Refining a nanobody against a Bacillales flavin oxidoreductase

This site on a Bacillales flavin oxidoreductase poses a mixed chemical problem. Its strands and loops put greasy side chains beside aspartates and exposed backbone, so a binder must cover nonpolar surface without stranding polar groups. All structures and outcomes here are computed, and none has been confirmed by experiment.

Target sequence: MVDDKSFRDVLGRWVTGVAVITTVWKDQVHGMTDNAVMSVSLKPPLILISIDEKASMLAKVRAANNFAVSILSSEQKALSQHFAGQRQSKETVDFDGFMGWPVIKNALAYIACKVHDARQAGDHVLFLGEVEHLWARSGRPLIFYQGRYHALQDMEDKK

Starting nanobody: QVKLEESGGGLVQAGGSLRLSCAASERISGPLIMAWFRQAPGAEREFVAVIMLLTGNTYYADSVKGRFTISRDNAKVTVYLQMNNLKREDTAVYFCAVSTKVTRSRDPNAYSYWGQGTQVTVSS

Structure prediction before any mutation:
């Protein structure tokens, strides 16, 4: 049987960006840090997010039937830690609206979705989001590797 | 850079109807809520209605509940105020307002951007 520590250590070799998943529930904006975001389909345009069944965000995304993904820039480590419950930040987080979806102000990219489907997968629920709106800017991403935050660095040329 | 444009005001007889609209200008980031406020001559600006753009949830002042309906265009950042069974007390300048803060939605001080207003006059 694969133990949890080994699973996390091996999967940590798969470098990711960092995102905050947002939605509106009971007229409040809610967010959760997630790095389990995947491109799924072009026609229709689908992405996938994975939410732990113990996370309070699960019920909120189900009830809202919508969510947004804000891909974080290298300058937004503190926001990632806040929405992951790892670090206290200022009491108020500044959200923006993107076509009515709540998003993280100054993020690198936004993906606004309606829930297309949801499926239980062990101790997580996979949400397929059909993409309604997209936006991105230039900038450097926040990187996650082996349980730690990193900055993107270009490969050096020989010389 | 954000600009709000109201339209649809005018003169109407008591018992009549008007439909106001408010459109946000082009921008990458926009509001989470849009609201209507009104200001009668010599009075303070008062809350009329608000809509949460993502959910469509709406809230109304008691004085307009059942007569006014706020709605949104799902394809763009535009809201409407359908005003039915208009009364002389509804005479005011109507303002559209937007915010990215969802708390204190009835408080005009919670709103970041305002339109210039559109006059609604209800004659007897």

Numbering runs sequentially along each chain and follows no antibody scheme. Mutations are always in the binder, and each variant is built from, and compared with, the best design so far.

The first variant changes L to W at position 54 and K to H at position 101. L54, in CDR2, rests against target V24, N66, W101 and P102, while K101, in CDR3, forms a salt bridge with target D94. The pair is likely very detrimental to binding. The model cannot place the binder reliably; tryptophan may be too bulky, though the weaker charge of histidine could also matter.

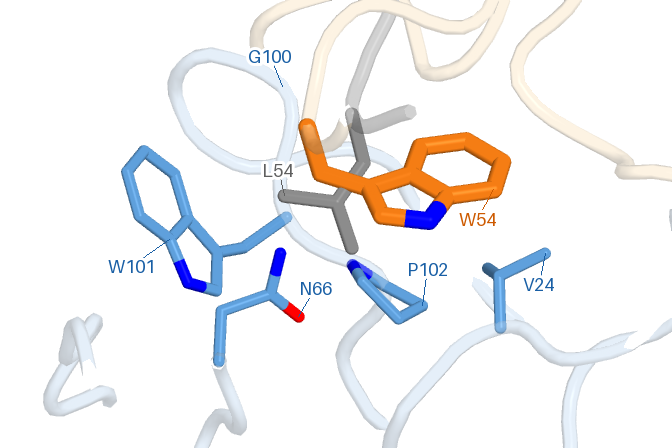
L54W near target V24, N66, W101 and P102, with the old side chain gray, the new one orange and the target blue. The close-ups each come from a single predicted structure, whose polar contacts are dashed; the text counts only contacts that most of the models share.

Next, CDR1 takes S to A at position 29 and L to E at position 32. S29 grazes target D96 and G97; L32 lies against both and P102. Here the mutations sharply lower predicted binding. No dependable complex emerges, plausibly because a carboxylate replaces a nonpolar contact beside an aspartate.

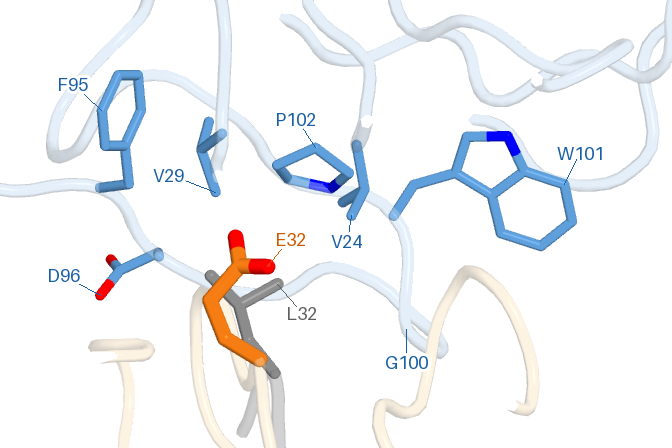
L32E laid onto the earlier pose, near target D96 and P102.

N to K at position 57 replaces a CDR2 hydrogen bond partner of target D27. Honestly, this mutant looks like a wash in the prediction, and it is not kept. The lysine only brushes D27, and the bridge from K101 to target D94 disappears. A nearby opposite charge does not guarantee a salt bridge.

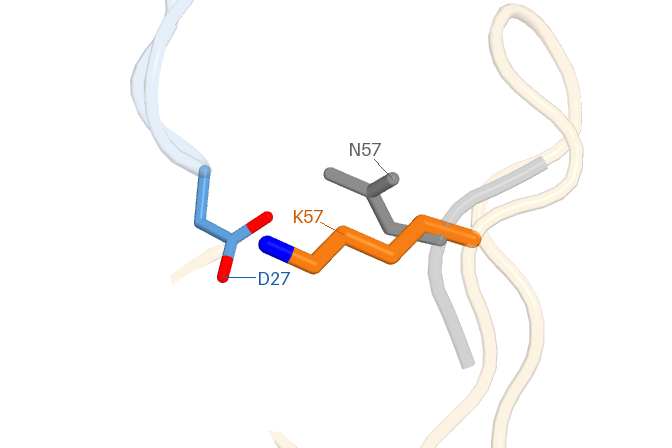
N57K beside target D27.

Consider S to T at position 29, L to Q at position 53 and L to G at position 54. S29 and L53 lightly touch the target loop region around G97 and G100, and L54 covers the patch around target V24. Predicted affinity is greatly lowered. The pose becomes uncertain, perhaps because glycine leaves that patch bare.

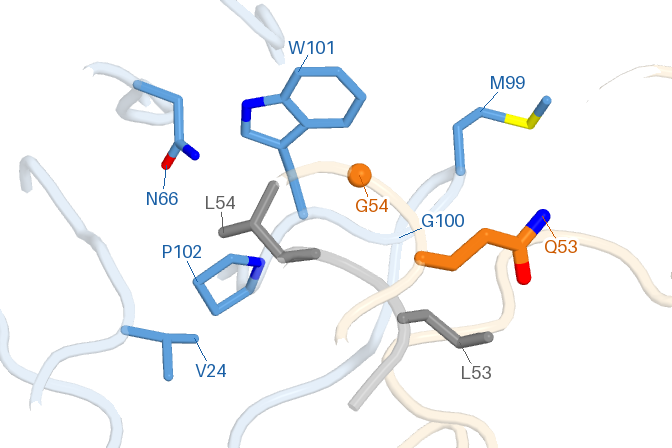
L54G and L53Q near target V24, G100, W101 and P102.

Another variant combines G to N at position 30, L to T at position 54 and T to F at position 100. G30 makes a backbone hydrogen bond with target G97, L54 covers the same patch, and T100 bonds to the backbone of target F95. Modelled binding drops steeply. With no trustworthy pose and several contacts disturbed, the cause cannot be singled out.

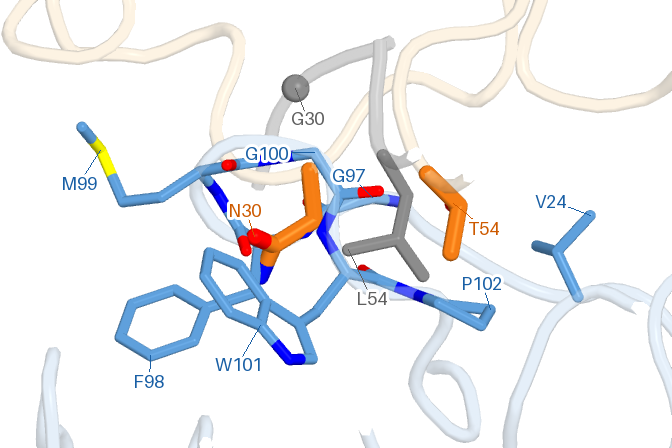
L54T and G30N laid onto the earlier pose, near target V24, G97 and P102.

G to E at position 30 and T to S at position 55 alter the backbone partner of target G97 and a contact with target V24. They are likely very harmful to binding. The binder finds no convincing placement. A close backbone pairing may leave little room for a side chain at position 30.

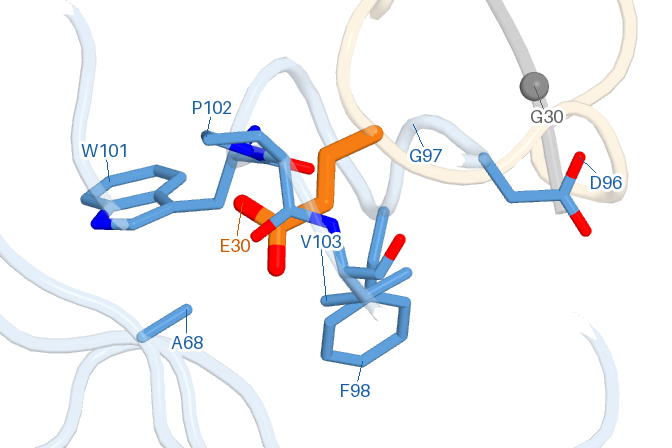
G30E laid onto the earlier pose, near target D96, G97 and F98.

R to T at position 104 changes a CDR3 residue with no lasting target contact. Here the mutation raises predicted binding, giving a new best design. T104 just reaches target D27, while M52 leaves target V24 and K101 loses its bridge to target D94. These contacts do not explain the gain.

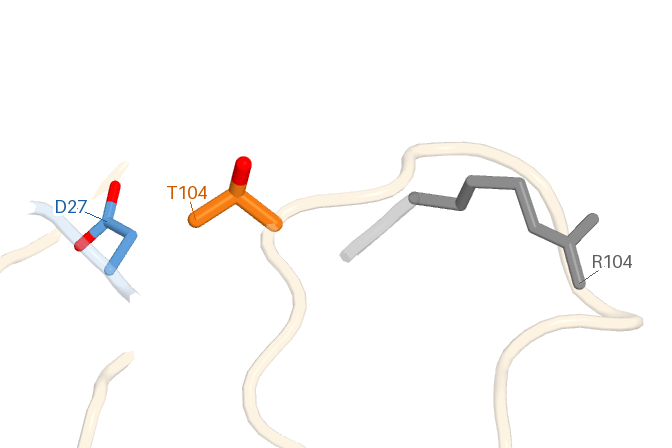
R104T near target D27, with the old binder laid onto the new pose.

With T104 in place, I to T at position 28 joins L to V at position 54. I28 sits against target F98 and W135, and L54 against the V24 patch. This mutant looks like a step backward in the model. Valine keeps the contacts of leucine, but T28 loses F98, suggesting that the aromatic pair prefers a larger nonpolar neighbor.

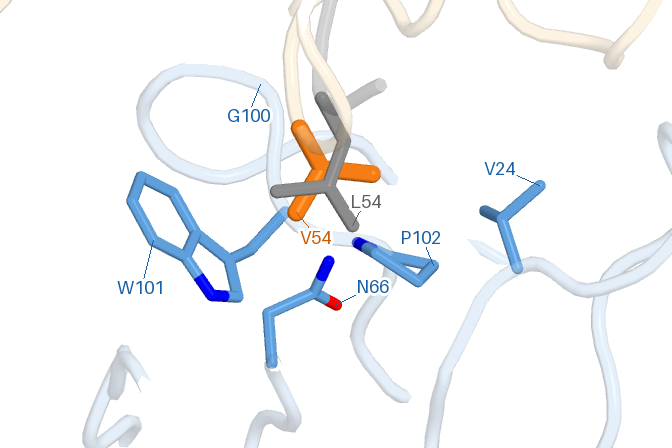
L54V near target V24, N66, W101 and P102.

Consider I to L at position 28, L to Y at position 53 and L to V at position 54. The old residues meet target F98 and W135, G100, and the V24 patch, respectively. Computed affinity falls a long way. No reliable pose remains. Since valine was accommodated before, the tyrosine or the reshaped residue 28 is the likelier problem.

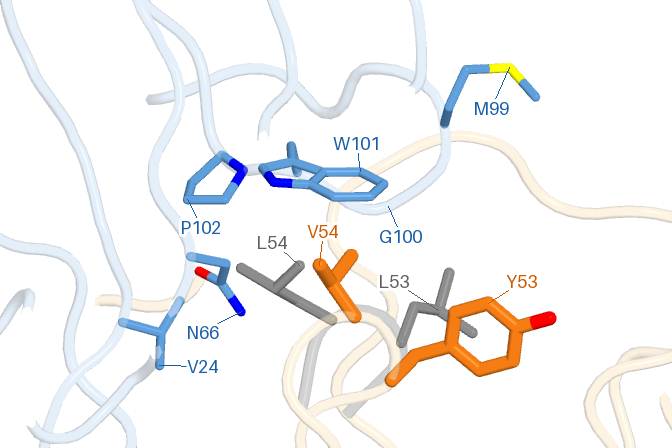
L54V and L53Y near target V24, G100, W101 and P102.

R to L at position 27 comes with Y to I at position 59. R27 lies along target M99 and pairs with its backbone; Y59 leans on and hydrogen bonds to target D27. Predicted binding drops heavily. Neither replacement holds on to the target, although M52 regains target V24. Isoleucine cannot offer the aspartate a hydroxyl, which may account for part of the loss.

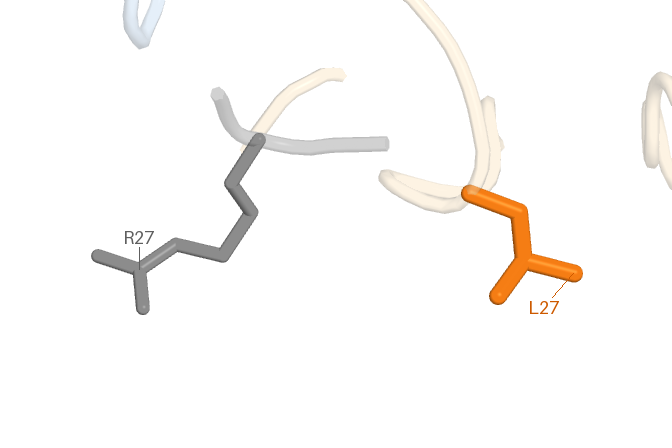
R27L, with the old binder laid onto the new pose and no target residue close enough to draw.

L to M at position 32 and L to K at position 54 change the leucines on either side of target P102. The combination is likely severely detrimental to binding. The model settles on no clear arrangement, possibly because lysine brings charge onto a largely nonpolar patch.

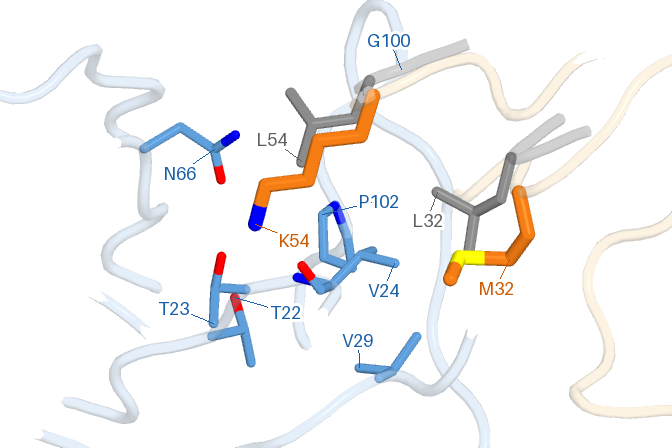
L32M and L54K laid onto the earlier pose, near target V24, N66 and P102.

CDR1 now takes R to K at position 27, G to D at position 30 and L to G at position 32, residues that hold target M99, G97 and P102, respectively. Here expected binding is much lower. The placement is unreliable, consistent with crowding the backbone pairing while removing the leucine's cover.

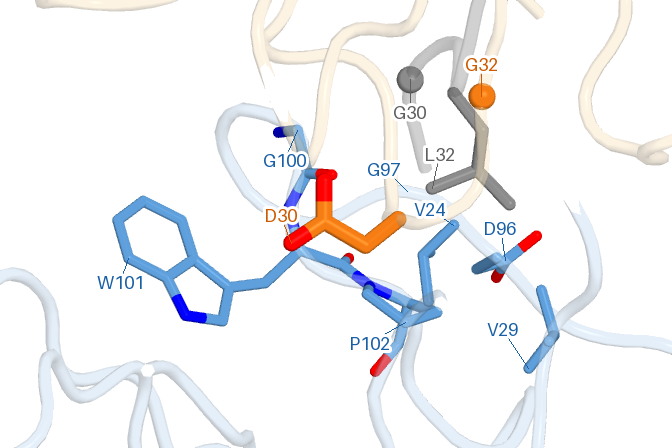
L32G and G30D laid onto the earlier pose, near target D96, G97 and P102.

The next variant has L to V at position 54, N to K at position 57 and T to K at position 100. L54 covers the V24 patch, while N57 and T100 now only skim target D27 and F95. This mutant looks like an improvement in the prediction, and all three mutations are carried forward. K57 forms a salt bridge with target D27, and K100 with target D96. V54 keeps the patch apart from N66, and M52 returns to target V24. Charge pairing probably helps, but no mutation earns sole credit, and K57 alone was neutral earlier.

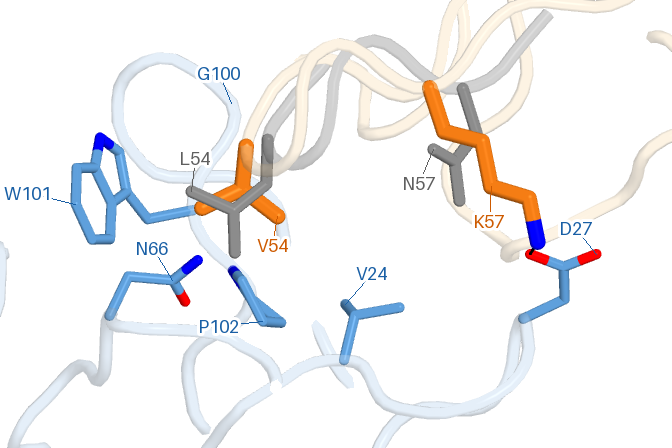
L54V and N57K near target V24, D27, W101 and P102.

Consider R to S at position 27 and L to I at position 53. R27 engages target M99 and now also the backbone of target L134; L53 touches target G100. Predicted affinity is lowered. The M99 and G100 contacts survive, but the hydrogen bond to L134 is gone, perhaps because serine is too short.

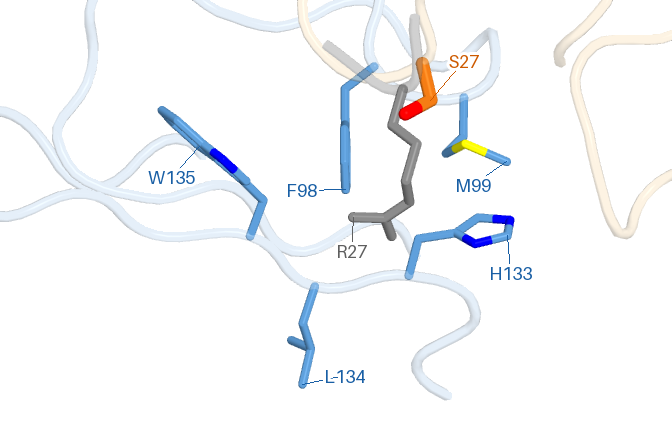
R27S near target M99, L134 and W135.

G to M at position 30, P to G at position 31 and K to R at position 100 follow. G30 pairs with target G97, P31 grazes it, and K100 bridges to target D96. Modelled binding drops sharply. M30 touches target M99 but loses the backbone bond. R100 reaches target D94 and D96, yet also nears the positive target K105. K57 loses its bridge and V54 slips off target P102, so the extra salt bridge seems unable to offset a shifted interface.

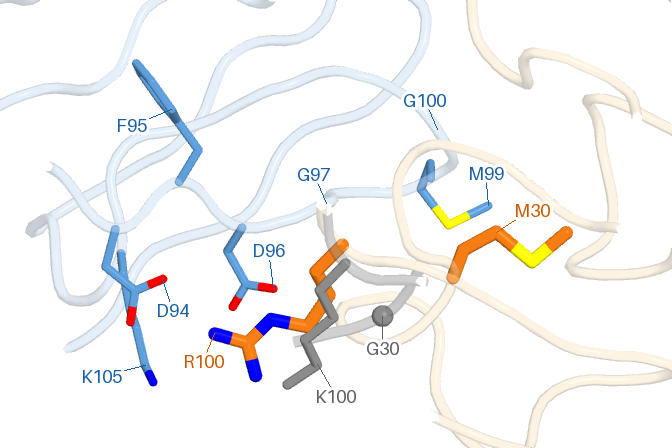
K100R and G30M near target D94, D96, G97, M99 and K105.

M to I at position 52 accompanies T to A at position 58. M52 contacts target V24 and D27, whereas T58 stays clear of the target. The pair is likely beneficial for binding, and both are kept. I52 touches only D27, A58 makes no steady contact, and Y59 gains contact with D27. The loop may settle better, though the contacts give only a partial explanation.

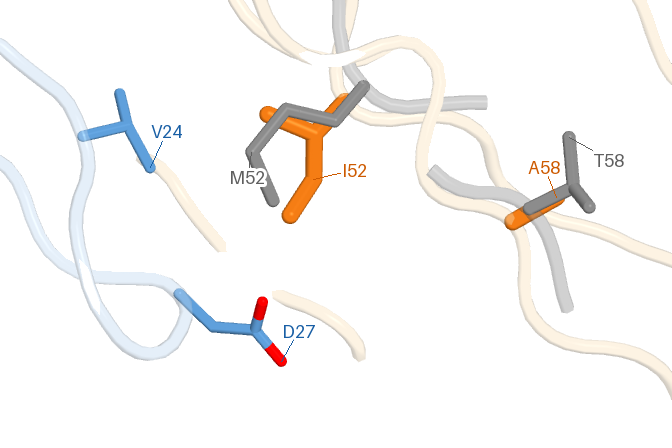
M52I and T58A near target V24 and D27.

L to F at position 32, I to S at position 52 and Y to Q at position 59 alter the contact with target D96, G97 and P102 and two neighbors of target D27. Here predicted binding falls greatly. F32 keeps the leucine's partners, but S52 and Q59 disengage. N74 gains a backbone bond to target M99, while I28, L53 and V54 each shed contact. Uncovering D27 may contribute, as may the bulkier ring.

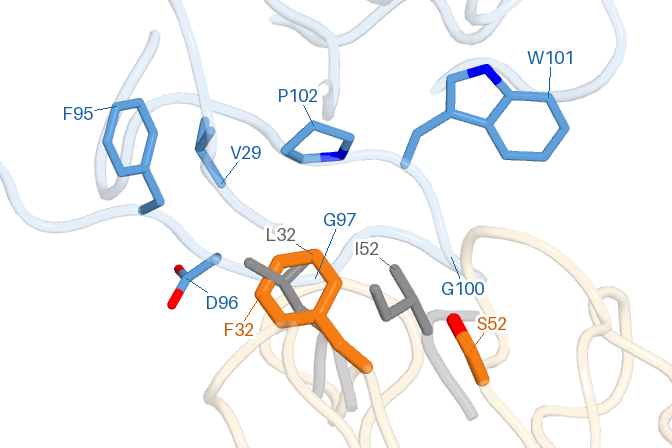
L32F and I52S near target V29, D96, G97 and P102.

The best design overall carries M52I, L54V, N57K, T58A, T100K and R104T. It has a confidently modelled interface and is predicted to bind far better than the start.

Final nanobody: QVKLEESGGGLVQAGGSLRLSCAASERISGPLIMAWFRQAPGAEREFVAVIILVTGKAYYADSVKGRFTISRDNAKVTVYLQMNNLKREDTAVYFCAVSKKVTTSRDPNAYSYWGQGTQVTVSS

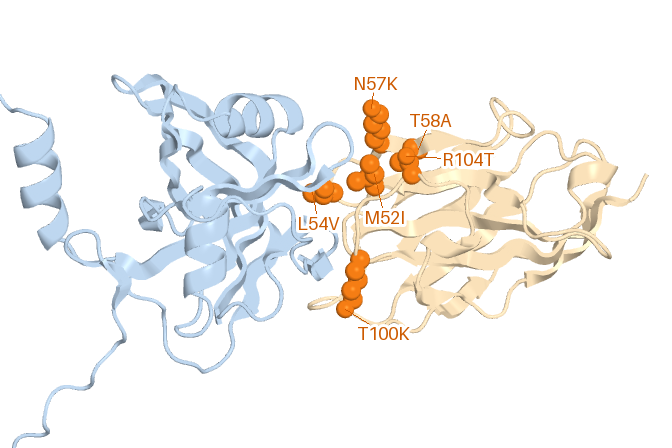
The final complex, with the target pale blue, the binder pale orange and the changed side chains as orange spheres.

The predictions favor a CDR1 that pairs backbone with target G97 and M99, using glycine at position 30 and arginine at 27, with I28 against target F98, Y110 and W135. They favor medium aliphatic side chains at positions 32 and 54, around target P102, V24 and W101. Target D96 suits a lysine at position 100, and target D27 suits I52 and the ring and hydroxyl of Y59. The K57 salt bridge is less dependable and is absent from the final model. Threonine is preferred to arginine at position 104, for unclear reasons.

The predictions disfavor any side chain tried at position 30, charge or large size changes at 32 and 54, and replacing Y59. Those mutations always came with others, so these cautions are inferences.